The chemical problem at this site was how to cover a largely greasy, mostly helical surface while also satisfying the polar side chains and backbone carbonyls scattered around it. The target was an anti-sigma factor antagonist from unclassified Acidobacteriota, and the binder was an antibody Fv. Every structure and binding effect here was computed rather than measured, and could be mistaken.

Target sequence: MAQPRLELEKLAGSDGDRLILGLKGPLSVETVPNFIQTVRPERAAHLILEMSGVSFLDSAGVGALVQLFVHRRNKGQTFALAGLTHQGSAIIQVAGLRKLFPTYASSEEALASGNH

Starting Fv: VH: QVQLQQSDAELVKPGASVKISCKASGYTITGDNAHWVKQKPEQGLEWIGYIFPLIGTTKYNEKFKGKATLTADKSSSTAYMQLNSLTSEDSAVYFCKMFFLHYWGQGTTLTVSS VL: DIVMTQSQKFMSTSLGNRVSVTCKASQNVDNIFAWFQQKPGQSPKTLIYSASTRHSGVPDRFTGSGSGTDFTLTINNVQSEDLAEYFCQQYYKFPLTFGGGTKLEIK

The two are predicted to dock like this:
Amino acid sequence: MAQPRLELEKLAGSDGDRLILGLKGPLSVETVPNFIQTVRPERAAHLILEMSGVSFLDSAGVGALVQLFVHRRNKGQTFALAGLTHQGSAIIQVAGLRKLFPTYASSEEALASGNH
Amino acid sequence: QVQLQQSDAELVKPGASVKISCKASGYTITGDNAHWVKQKPEQGLEWIGYIFPLIGTTKYNEKFKGKATLTADKSSSTAYMQLNSLTSEDSAVYFCKMFFLHYWGQGTTLTVSS
Amino acid sequence: DIVMTQSQKFMSTSLGNRVSVTCKASQNVDNIFAWFQQKPGQSPKTLIYSASTRHSGVPDRFTGSGSGTDFTLTINNVQSEDLAEYFCQQYYKFPLTFGGGTKLEIK
Repeated sequence: MAQPRLELEKLAGSDGDRLILGLKGPLSVETVPNFIQTVRPERAAHLILEMSGVSFLDSAGVGALVQLFVHRRNKGQTFALAGLTHQGSAIIQVAGLRKLFPTYASSEEALASGNH
Repeated sequence: QVQLQQSDAELVKPGASVKISCKASGYTITGDNAHWVKQKPEQGLEWIGYIFPLIGTTKYNEKFKGKATLTADKSSSTAYMQLNSLTSEDSAVYFCKMFFLHYWGQGTTLTVSS
Repeated sequence: DIVMTQSQKFMSTSLGNRVSVTCKASQNVDNIFAWFQQKPGQSPKTLIYSASTRHSGVPDRFTGSGSGTDFTLTINNVQSEDLAEYFCQQYYKFPLTFGGGTKLEIK
């Protein structure tokens, strides 16, 4: 049975400070459970999700991003998105999430914003 | 199971105000947006606006600015829509809808009658 | 504002048939699009979101297809309980807008 797959890959970062996770595949109702299971335990102080490989983001996926943000905020940890596709940017905007957490055009821009 | 329970039907006079409630139950709160929709017979569905209770932000359809005011109470998982300066054009069924979960309330019928 | 057009206001079919309801957006809405069913005297019920994803509890005889500007809801093996009005919606850009509806009759 073919199931949608979401792959997560560490792109940059060190434990306990900043981490960039690259996502490839849909972030949708079928992939959200694995996404949450993988990302929720993450202990980095600053998490950036690189989303250029996510060409399909649905309402379940958006809800998962909110859930992850709340979880991390409750632990004093930050959460941001980078590299949203056109489709991803549209749904993030109408969901009101640009007012909830930062979104960057690229992971390079996100890193530059977080550096001192 | 997710349920959105709206307040009872209202019969009011022109010029009055009314406050319609929408209470969410049967699920873990996930920080969803509460949207409001107007339905008049023969005229279809119109989007009024939303409130994001997690951070208190709102967005309104320009047609309803000044007519509708959206608020929420996170502790009771309840969203509210107040409609002001009522006229017969406000007579309709009003629905709340969750944006991420895509569930609809049962509707609240408002009748504005002289 | 994005105008959502359902050119067929009424459709008639028989039990067991296949019927297609169409919706056209005045501009690109990607797949950020939904179908709702409203039975007489009831609130709308979400059938399809993200253009093709069935909502929880929706039978697999309902399928959504299309992206961009042209969308189709297909009902296979039409049942008596499918007597309803069907609305499309874009939620791509504010204000969110709905189609005018298509009433399905079962003869």

Numbering runs sequentially along each chain, without an antibody scheme. Binder residues are marked heavy-chain or light-chain, and unmarked ones belong to the target. Each mutant was compared with the parent, meaning the best design up to that point.

The light-chain Ile32Phe/Ser50Thr mutant was predicted to engage the target far less strongly than the parent did. Light-chain Ile32 in CDR-L1 had rested against Gln87, Ala90 and Ile91, and light-chain Ser50 in CDR-L2 against Phe56. The mutant had no reliable pose. Both edits added bulk, so crowding was plausible at either site.

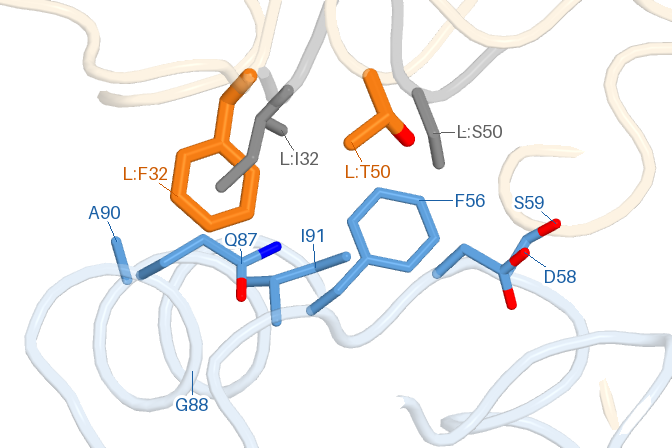
Light-chain Ile32Phe/Ser50Thr near Phe56, Gln87, Ala90 and Ile91, with old side chains gray, new ones orange and target residues blue. Dashes in these pictures mark polar contacts in a single prediction; the discussion ignores those that don't recur across predictions.

On the prediction, light-chain Phe94Thr would leave binding about the same. The CDR-L3 ring had packed against Val94, which the smaller threonine only grazed. Heavy-chain Tyr50 gained hydrogen bonds to the backbone of Val94 and Gly96, and heavy-chain Phe100 packed against Ser59, while heavy-chain Ile55 left Lys99 and Leu100. Gains and losses may have cancelled, and the parent stayed.

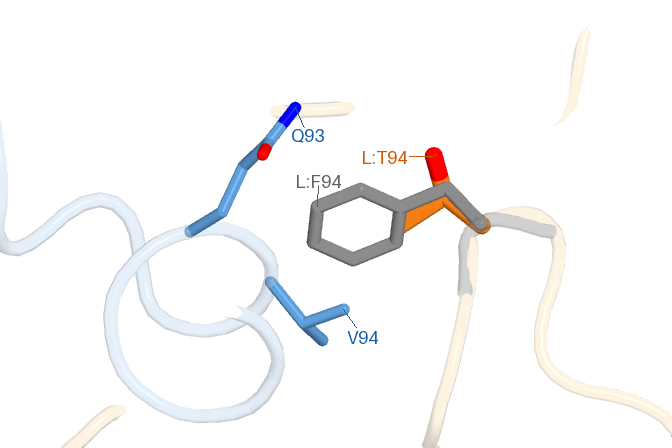
Light-chain Phe94Thr beside Gln93 and Val94.

When introduced into this binder, light-chain Asp30Asn/Phe94Ala severely impaired predicted binding. The old side chains had lain against Gln87 and Val94 respectively, and the mutant could not be placed with confidence. One edit removed a charge and the other a ring. Threonine had been tolerated in place of that ring, so its loss alone was an incomplete explanation.

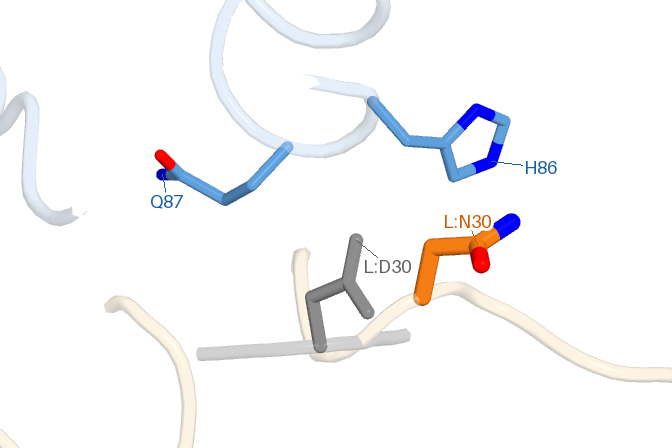
Light-chain Asp30Asn beside His86 and Gln87.

The mutant with heavy-chain Leu54Arg/light-chain Asp30Glu was expected to engage the target much more weakly than the parent. Heavy-chain Leu54 in CDR-H2 had covered Val70 and Leu100, and light-chain Asp30 had touched Gln87. No dependable pose emerged. Arginine may have been unwelcome on a greasy patch near Arg73, though the longer acid could also have contributed.

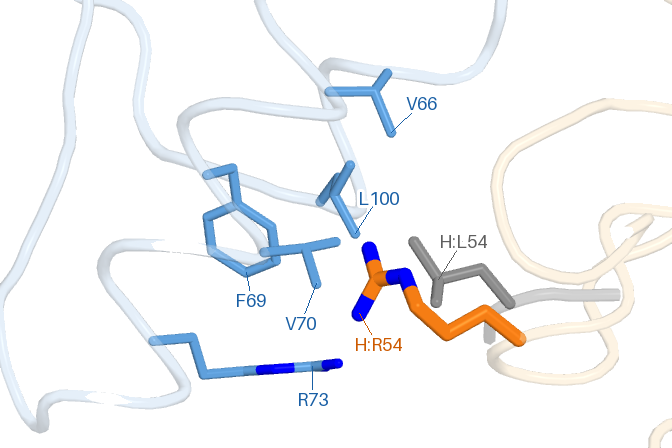
Heavy-chain Leu54Arg overlaid on the parent's pose, near Val70, Arg73 and Leu100.

By the calculation, heavy-chain Phe100Met/light-chain Asn31Lys would make binding far weaker. Heavy-chain Phe100 in CDR-H3 had packed against Val62, Gly63, Val66 and Ala95, with its backbone hydrogen-bonded to Ser59. Light-chain Asn31 had touched Phe56 and hydrogen-bonded to Gln87. The new pose was uncertain, and replacing either a rigid ring or a compact amide with a flexible chain could have been responsible.

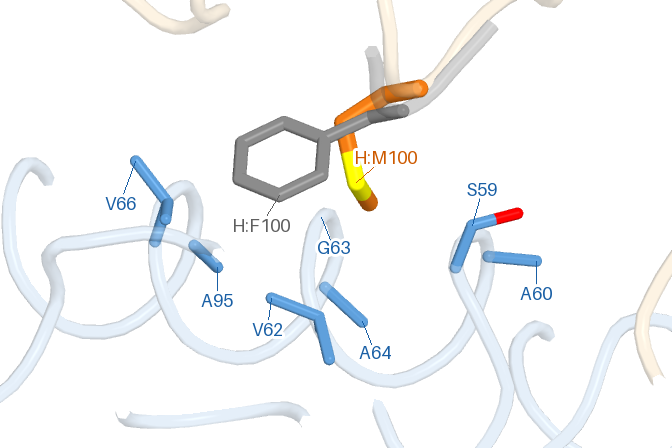
Heavy-chain Phe100Met overlaid on the parent's pose, among Ser59, Val62, Gly63, Val66 and Ala95.

Introduced together, heavy-chain Ala34Val/light-chain Phe94Trp improved predicted binding. The tryptophan kept the packing on Val94 and added a hydrogen bond to its backbone, something an indole NH can offer and a phenyl ring cannot. Heavy-chain position 34 in CDR-H1 had no lasting target contact before or after, but an indirect contribution could not be excluded. Both edits went into the new parent.

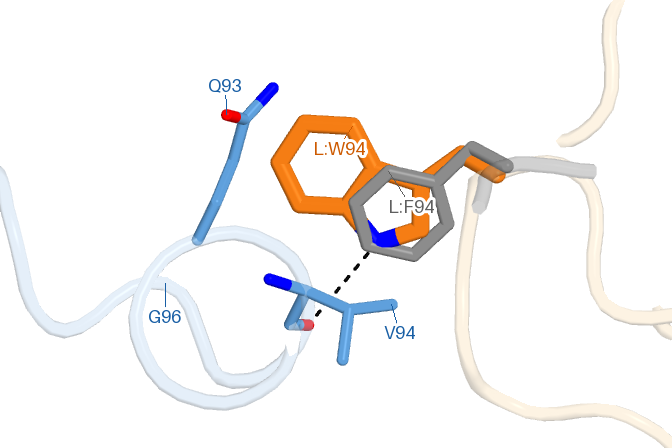
Light-chain Phe94Trp beside Gln93, Val94 and Gly96.

The heavy-chain Tyr50Leu/light-chain Asp30Trp mutant engaged the target less strongly than the parent in the model. The tyrosine had brushed Val94, Ala95 and Gly96, whereas leucine brushed only Val94. The tryptophan traded Gln87 for packing and a hydrogen bond with His86. Meanwhile, light-chain Asn31 lost its packing on Gln87 and light-chain Ile32 its packing on Ile91, suggesting that the new contact came at its neighbours' expense.

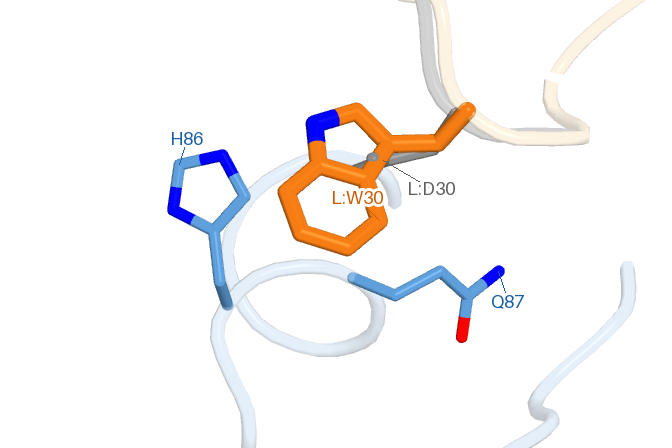
Light-chain Asp30Trp beside His86 and Gln87.

On this prediction, heavy-chain Phe99Trp/His102Ile would weaken binding greatly. In CDR-H3, the phenylalanine had covered Val94 and Ala95, and the histidine had hydrogen-bonded to Ser59. The mutant gave no trustworthy pose. An isoleucine side chain cannot make that bond, and the larger ring may not have fitted, but the two effects were not separated.

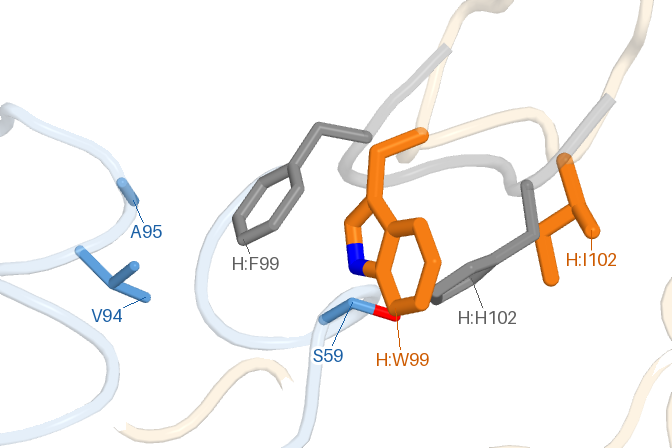
Heavy-chain Phe99Trp/His102Ile overlaid on the parent's pose, near Ser59, Val94 and Ala95.

When introduced alone, light-chain Ile32Leu had essentially no effect on predicted binding. Leucine kept the contacts with Ala90 and Ile91 and gave up Gln87. This nonpolar spot apparently accepted either branching pattern at the same size. The parent kept its isoleucine.

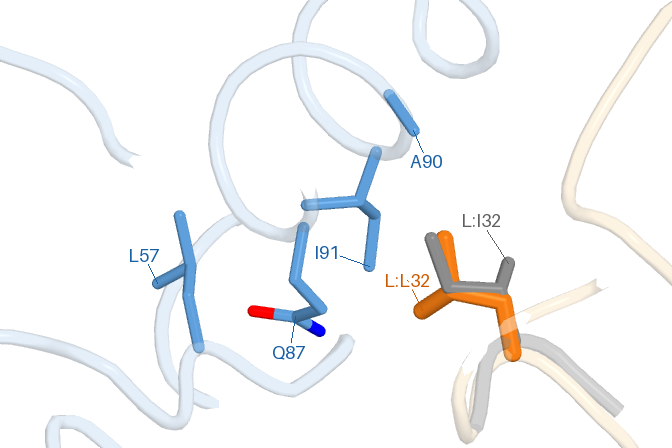
Light-chain Ile32Leu near Gln87, Ala90 and Ile91.

The heavy-chain Asn33Leu/light-chain Trp94Ser mutant was computed to engage the target far less strongly than the parent. In CDR-H1, the leucine packed on Ala95 but lacked the asparagine's hydrogen bond to its backbone. Serine scarcely reached Val94, losing the tryptophan's packing and hydrogen bond. Heavy-chain Tyr50 picked up both kinds of contact with Ala95, but packing on Leu100, Gln87 and Phe56 thinned elsewhere. Removing backbone bonds from both chains may have loosened the whole interface.

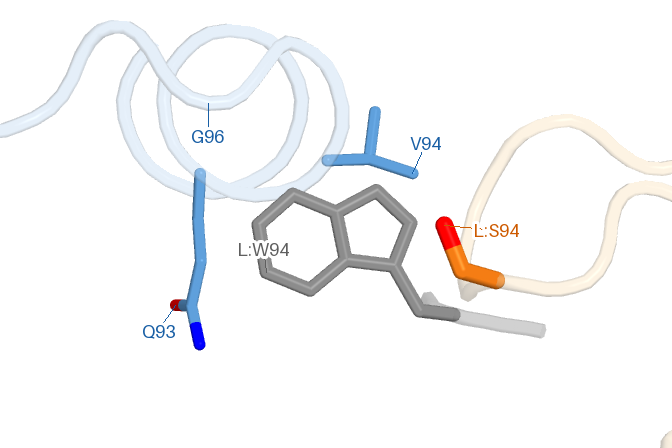
Light-chain Trp94Ser beside Gln93, Val94 and Gly96.

According to the model, heavy-chain Leu54Phe/light-chain Ile32Pro would make binding much weaker. The old residues had covered Val70 and Leu100 on one side, and Gln87, Ala90 and Ile91 on the other. The mutant's placement was unreliable. Although both replacements were nonpolar, the ring might have been too large, or proline might have distorted CDR-L1.

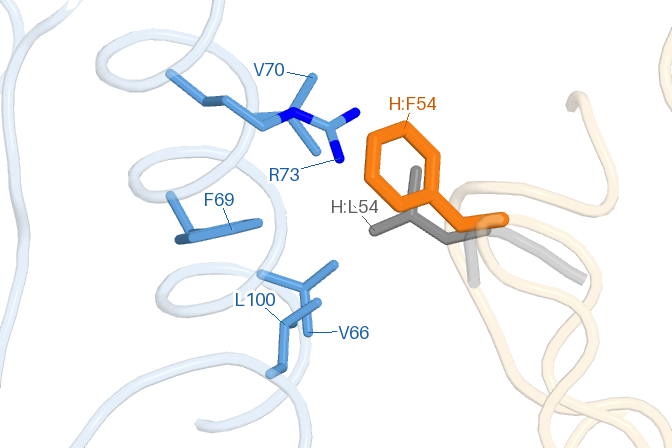
Heavy-chain Leu54Phe overlaid on the parent's pose, near Phe69, Val70 and Leu100.

In this binder, light-chain Ile32Leu/Tyr49Leu improved predicted binding. Light-chain Leu32 again sat on Ala90 and Ile91. The framework tyrosine had leaned on Asp58, while its replacement made no persistent contact. Light-chain Tyr92 gained packing on His86 and light-chain Trp94 on Gln93, although heavy-chain Asn33 lost its bond to Ala95 and light-chain Asn31 its packing on Gln87. Since light-chain Ile32Leu alone had been neutral, the gain pointed to the framework edit or the combination, perhaps through a reseating of the light chain. This mutant became the parent.

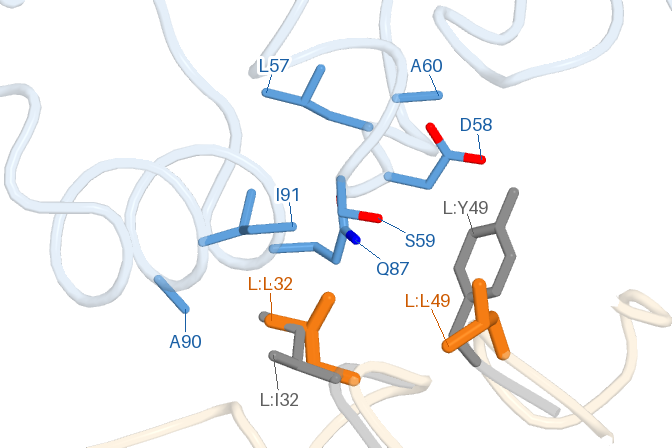
Light-chain Ile32Leu/Tyr49Leu near Asp58, Gln87, Ala90 and Ile91.

The heavy-chain Asn33His/light-chain Leu32Phe mutant was predicted to engage the target far more weakly than the parent. The asparagine had by now only skimmed Val94 and Ala95, while the leucine had packed on Ala90 and Ile91. No convincing pose was found. Phenylalanine at light-chain position 32 had again accompanied a large loss, consistent with limited room, though it was never tested alone.

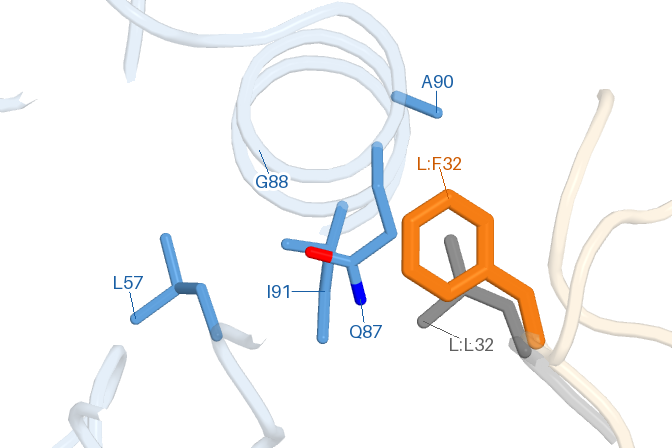
Light-chain Leu32Phe overlaid on the parent's pose, near Gln87, Ala90 and Ile91.

On the prediction, heavy-chain Ile55Gln/light-chain Asp30His would weaken binding sharply. The CDR-H2 isoleucine had lain against Lys99 and Leu100, and the aspartate against Gln87. The new contacts could not be established. A polar amide would probably cover Leu100 poorly, but replacing the aspartate could equally have mattered.

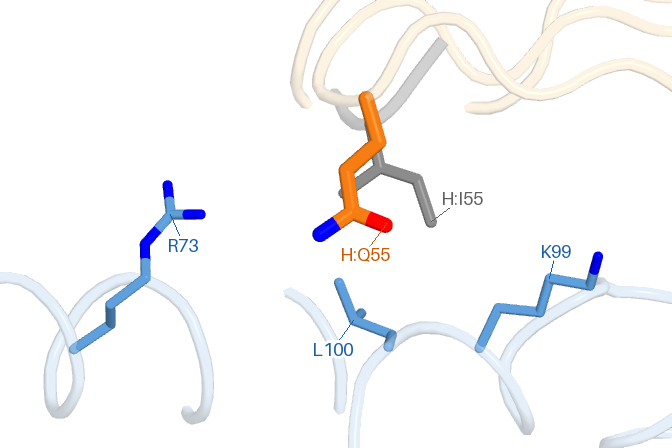
Heavy-chain Ile55Gln overlaid on the parent's pose, near Arg73, Lys99 and Leu100.

When introduced into this binder, heavy-chain Thr57Ser made no appreciable difference to predicted binding. Without the methyl group, this CDR-H2 residue went from packing on Lys99 to grazing it, while heavy-chain Asn33 recovered its bond to the Ala95 backbone. The lysine contact was probably minor or compensated, and the edit was not kept.

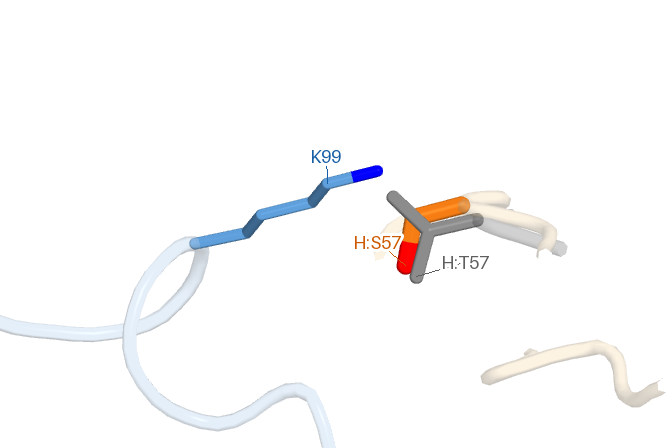
Heavy-chain Thr57Ser beside Lys99.

The heavy-chain Phe52Leu/light-chain Ser50Ile mutant engaged the target much less strongly than the parent in the calculation. The CDR-H2 ring had spanned Val66, Leu97 and Leu100, whereas leucine only brushed Gly96 and Leu97. The isoleucine kept Phe56 and added Asp58, but light-chain Asp30 lost Gln87 and light-chain Asn31 lost Phe56. Heavy-chain Asn33 regained its Ala95 bond. An underfilled hydrophobic patch and a displaced CDR-L1 were both plausible causes.

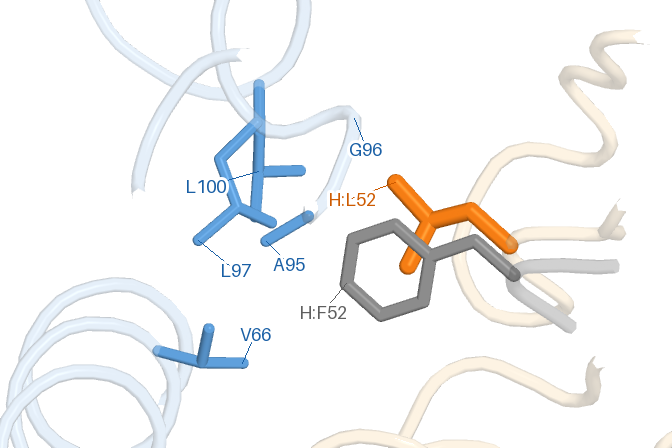
Heavy-chain Phe52Leu near Val66, Gly96, Leu97 and Leu100.

By this prediction, heavy-chain Phe100Gln would make binding far weaker. The ring had fitted against Val62, Gly63, Val66 and Ala95, and with glutamine no reliable pose remained. Here a single edit accounted for the loss. Glycine leaves a hollow on a helix face that a flat ring can fill, and a flexible polar chain probably could not substitute. The earlier methionine result was consistent with this.

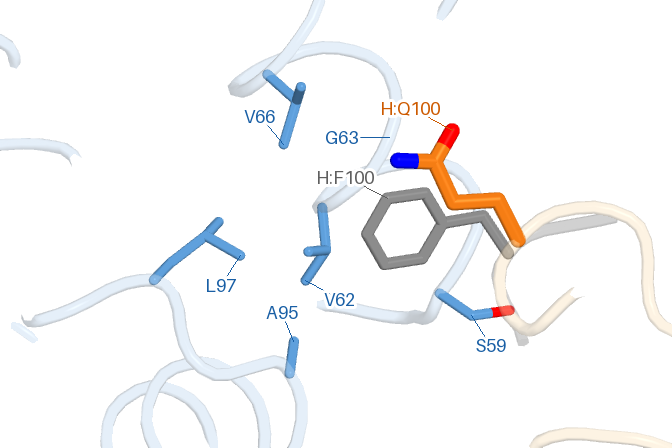
Heavy-chain Phe100Gln overlaid on the parent's pose, among Val62, Gly63, Val66 and Ala95.

Introduced on its own, heavy-chain Leu101Ile improved predicted binding. Neither side chain held a contact with the target, but heavy-chain Asn33 now packed on Ala95 and hydrogen-bonded to its backbone. That bond had returned before without a net gain, so the contacts explained the result only partly. Beta-branching may have steadied CDR-H3 between heavy-chain Phe100 and His102. The edit was carried forward.

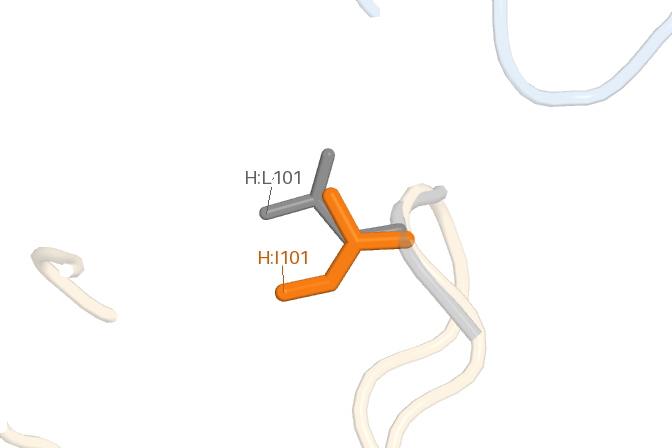
Heavy-chain Leu101Ile, with no target residue close enough to be drawn.

That mutant was the best overall, with a confidently modelled interface and far stronger predicted binding than the starting Fv. It carried heavy-chain Ala34Val/Leu101Ile and light-chain Ile32Leu/Tyr49Leu/Phe94Trp.

Final Fv: VH: QVQLQQSDAELVKPGASVKISCKASGYTITGDNVHWVKQKPEQGLEWIGYIFPLIGTTKYNEKFKGKATLTADKSSSTAYMQLNSLTSEDSAVYFCKMFFIHYWGQGTTLTVSS VL: DIVMTQSQKFMSTSLGNRVSVTCKASQNVDNLFAWFQQKPGQSPKTLILSASTRHSGVPDRFTGSGSGTDFTLTINNVQSEDLAEYFCQQYYKWPLTFGGGTKLEIK

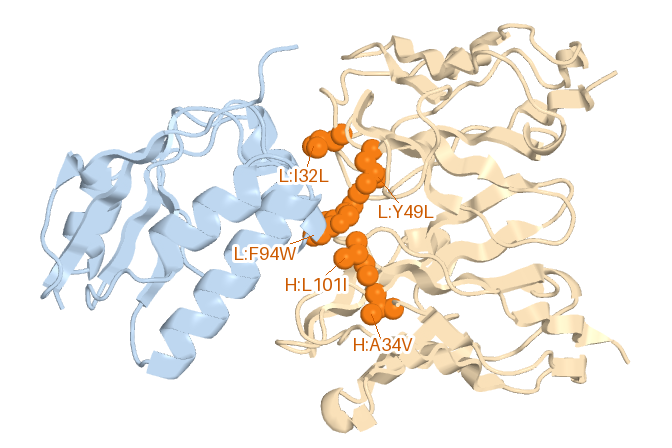
The final complex, with the target pale blue, the binder pale orange and side chains that differ from the start as orange spheres.

Taken together, the predictions favored a closely fitted hydrophobic centre. The clearest requirement was at heavy-chain position 100, where phenylalanine covered Val62, Gly63, Val66 and Ala95. With less certainty, because the edits came in pairs, they favored heavy-chain Phe52 over Val66, Leu97 and Leu100, heavy-chain Phe99 over Val94 and Ala95, and aliphatic residues at heavy-chain positions 54 and 55 around Leu100. Ala90 and Ile91 accepted leucine or isoleucine at light-chain position 32.

Around that centre, the favored design supplied well-placed polar partners: light-chain Trp94 for the Val94 backbone, heavy-chain Asn33 for the Ala95 backbone, heavy-chain His102 for Ser59, light-chain Asn31 for Gln87 and light-chain Tyr92 for His86. Residues without direct contacts also deserved attention, with isoleucine preferred at heavy-chain position 101 and leucine at light-chain position 49 alongside light-chain Leu32.

The predictions argued against polar or charged replacements on the greasy patches, and against extra bulk at light-chain positions 32 and 50. Every mutant that replaced light-chain Asp30 also fared worse, although each carried another edit. New contacts were not enough in themselves, so the safer course was to add them only where the existing packing survived.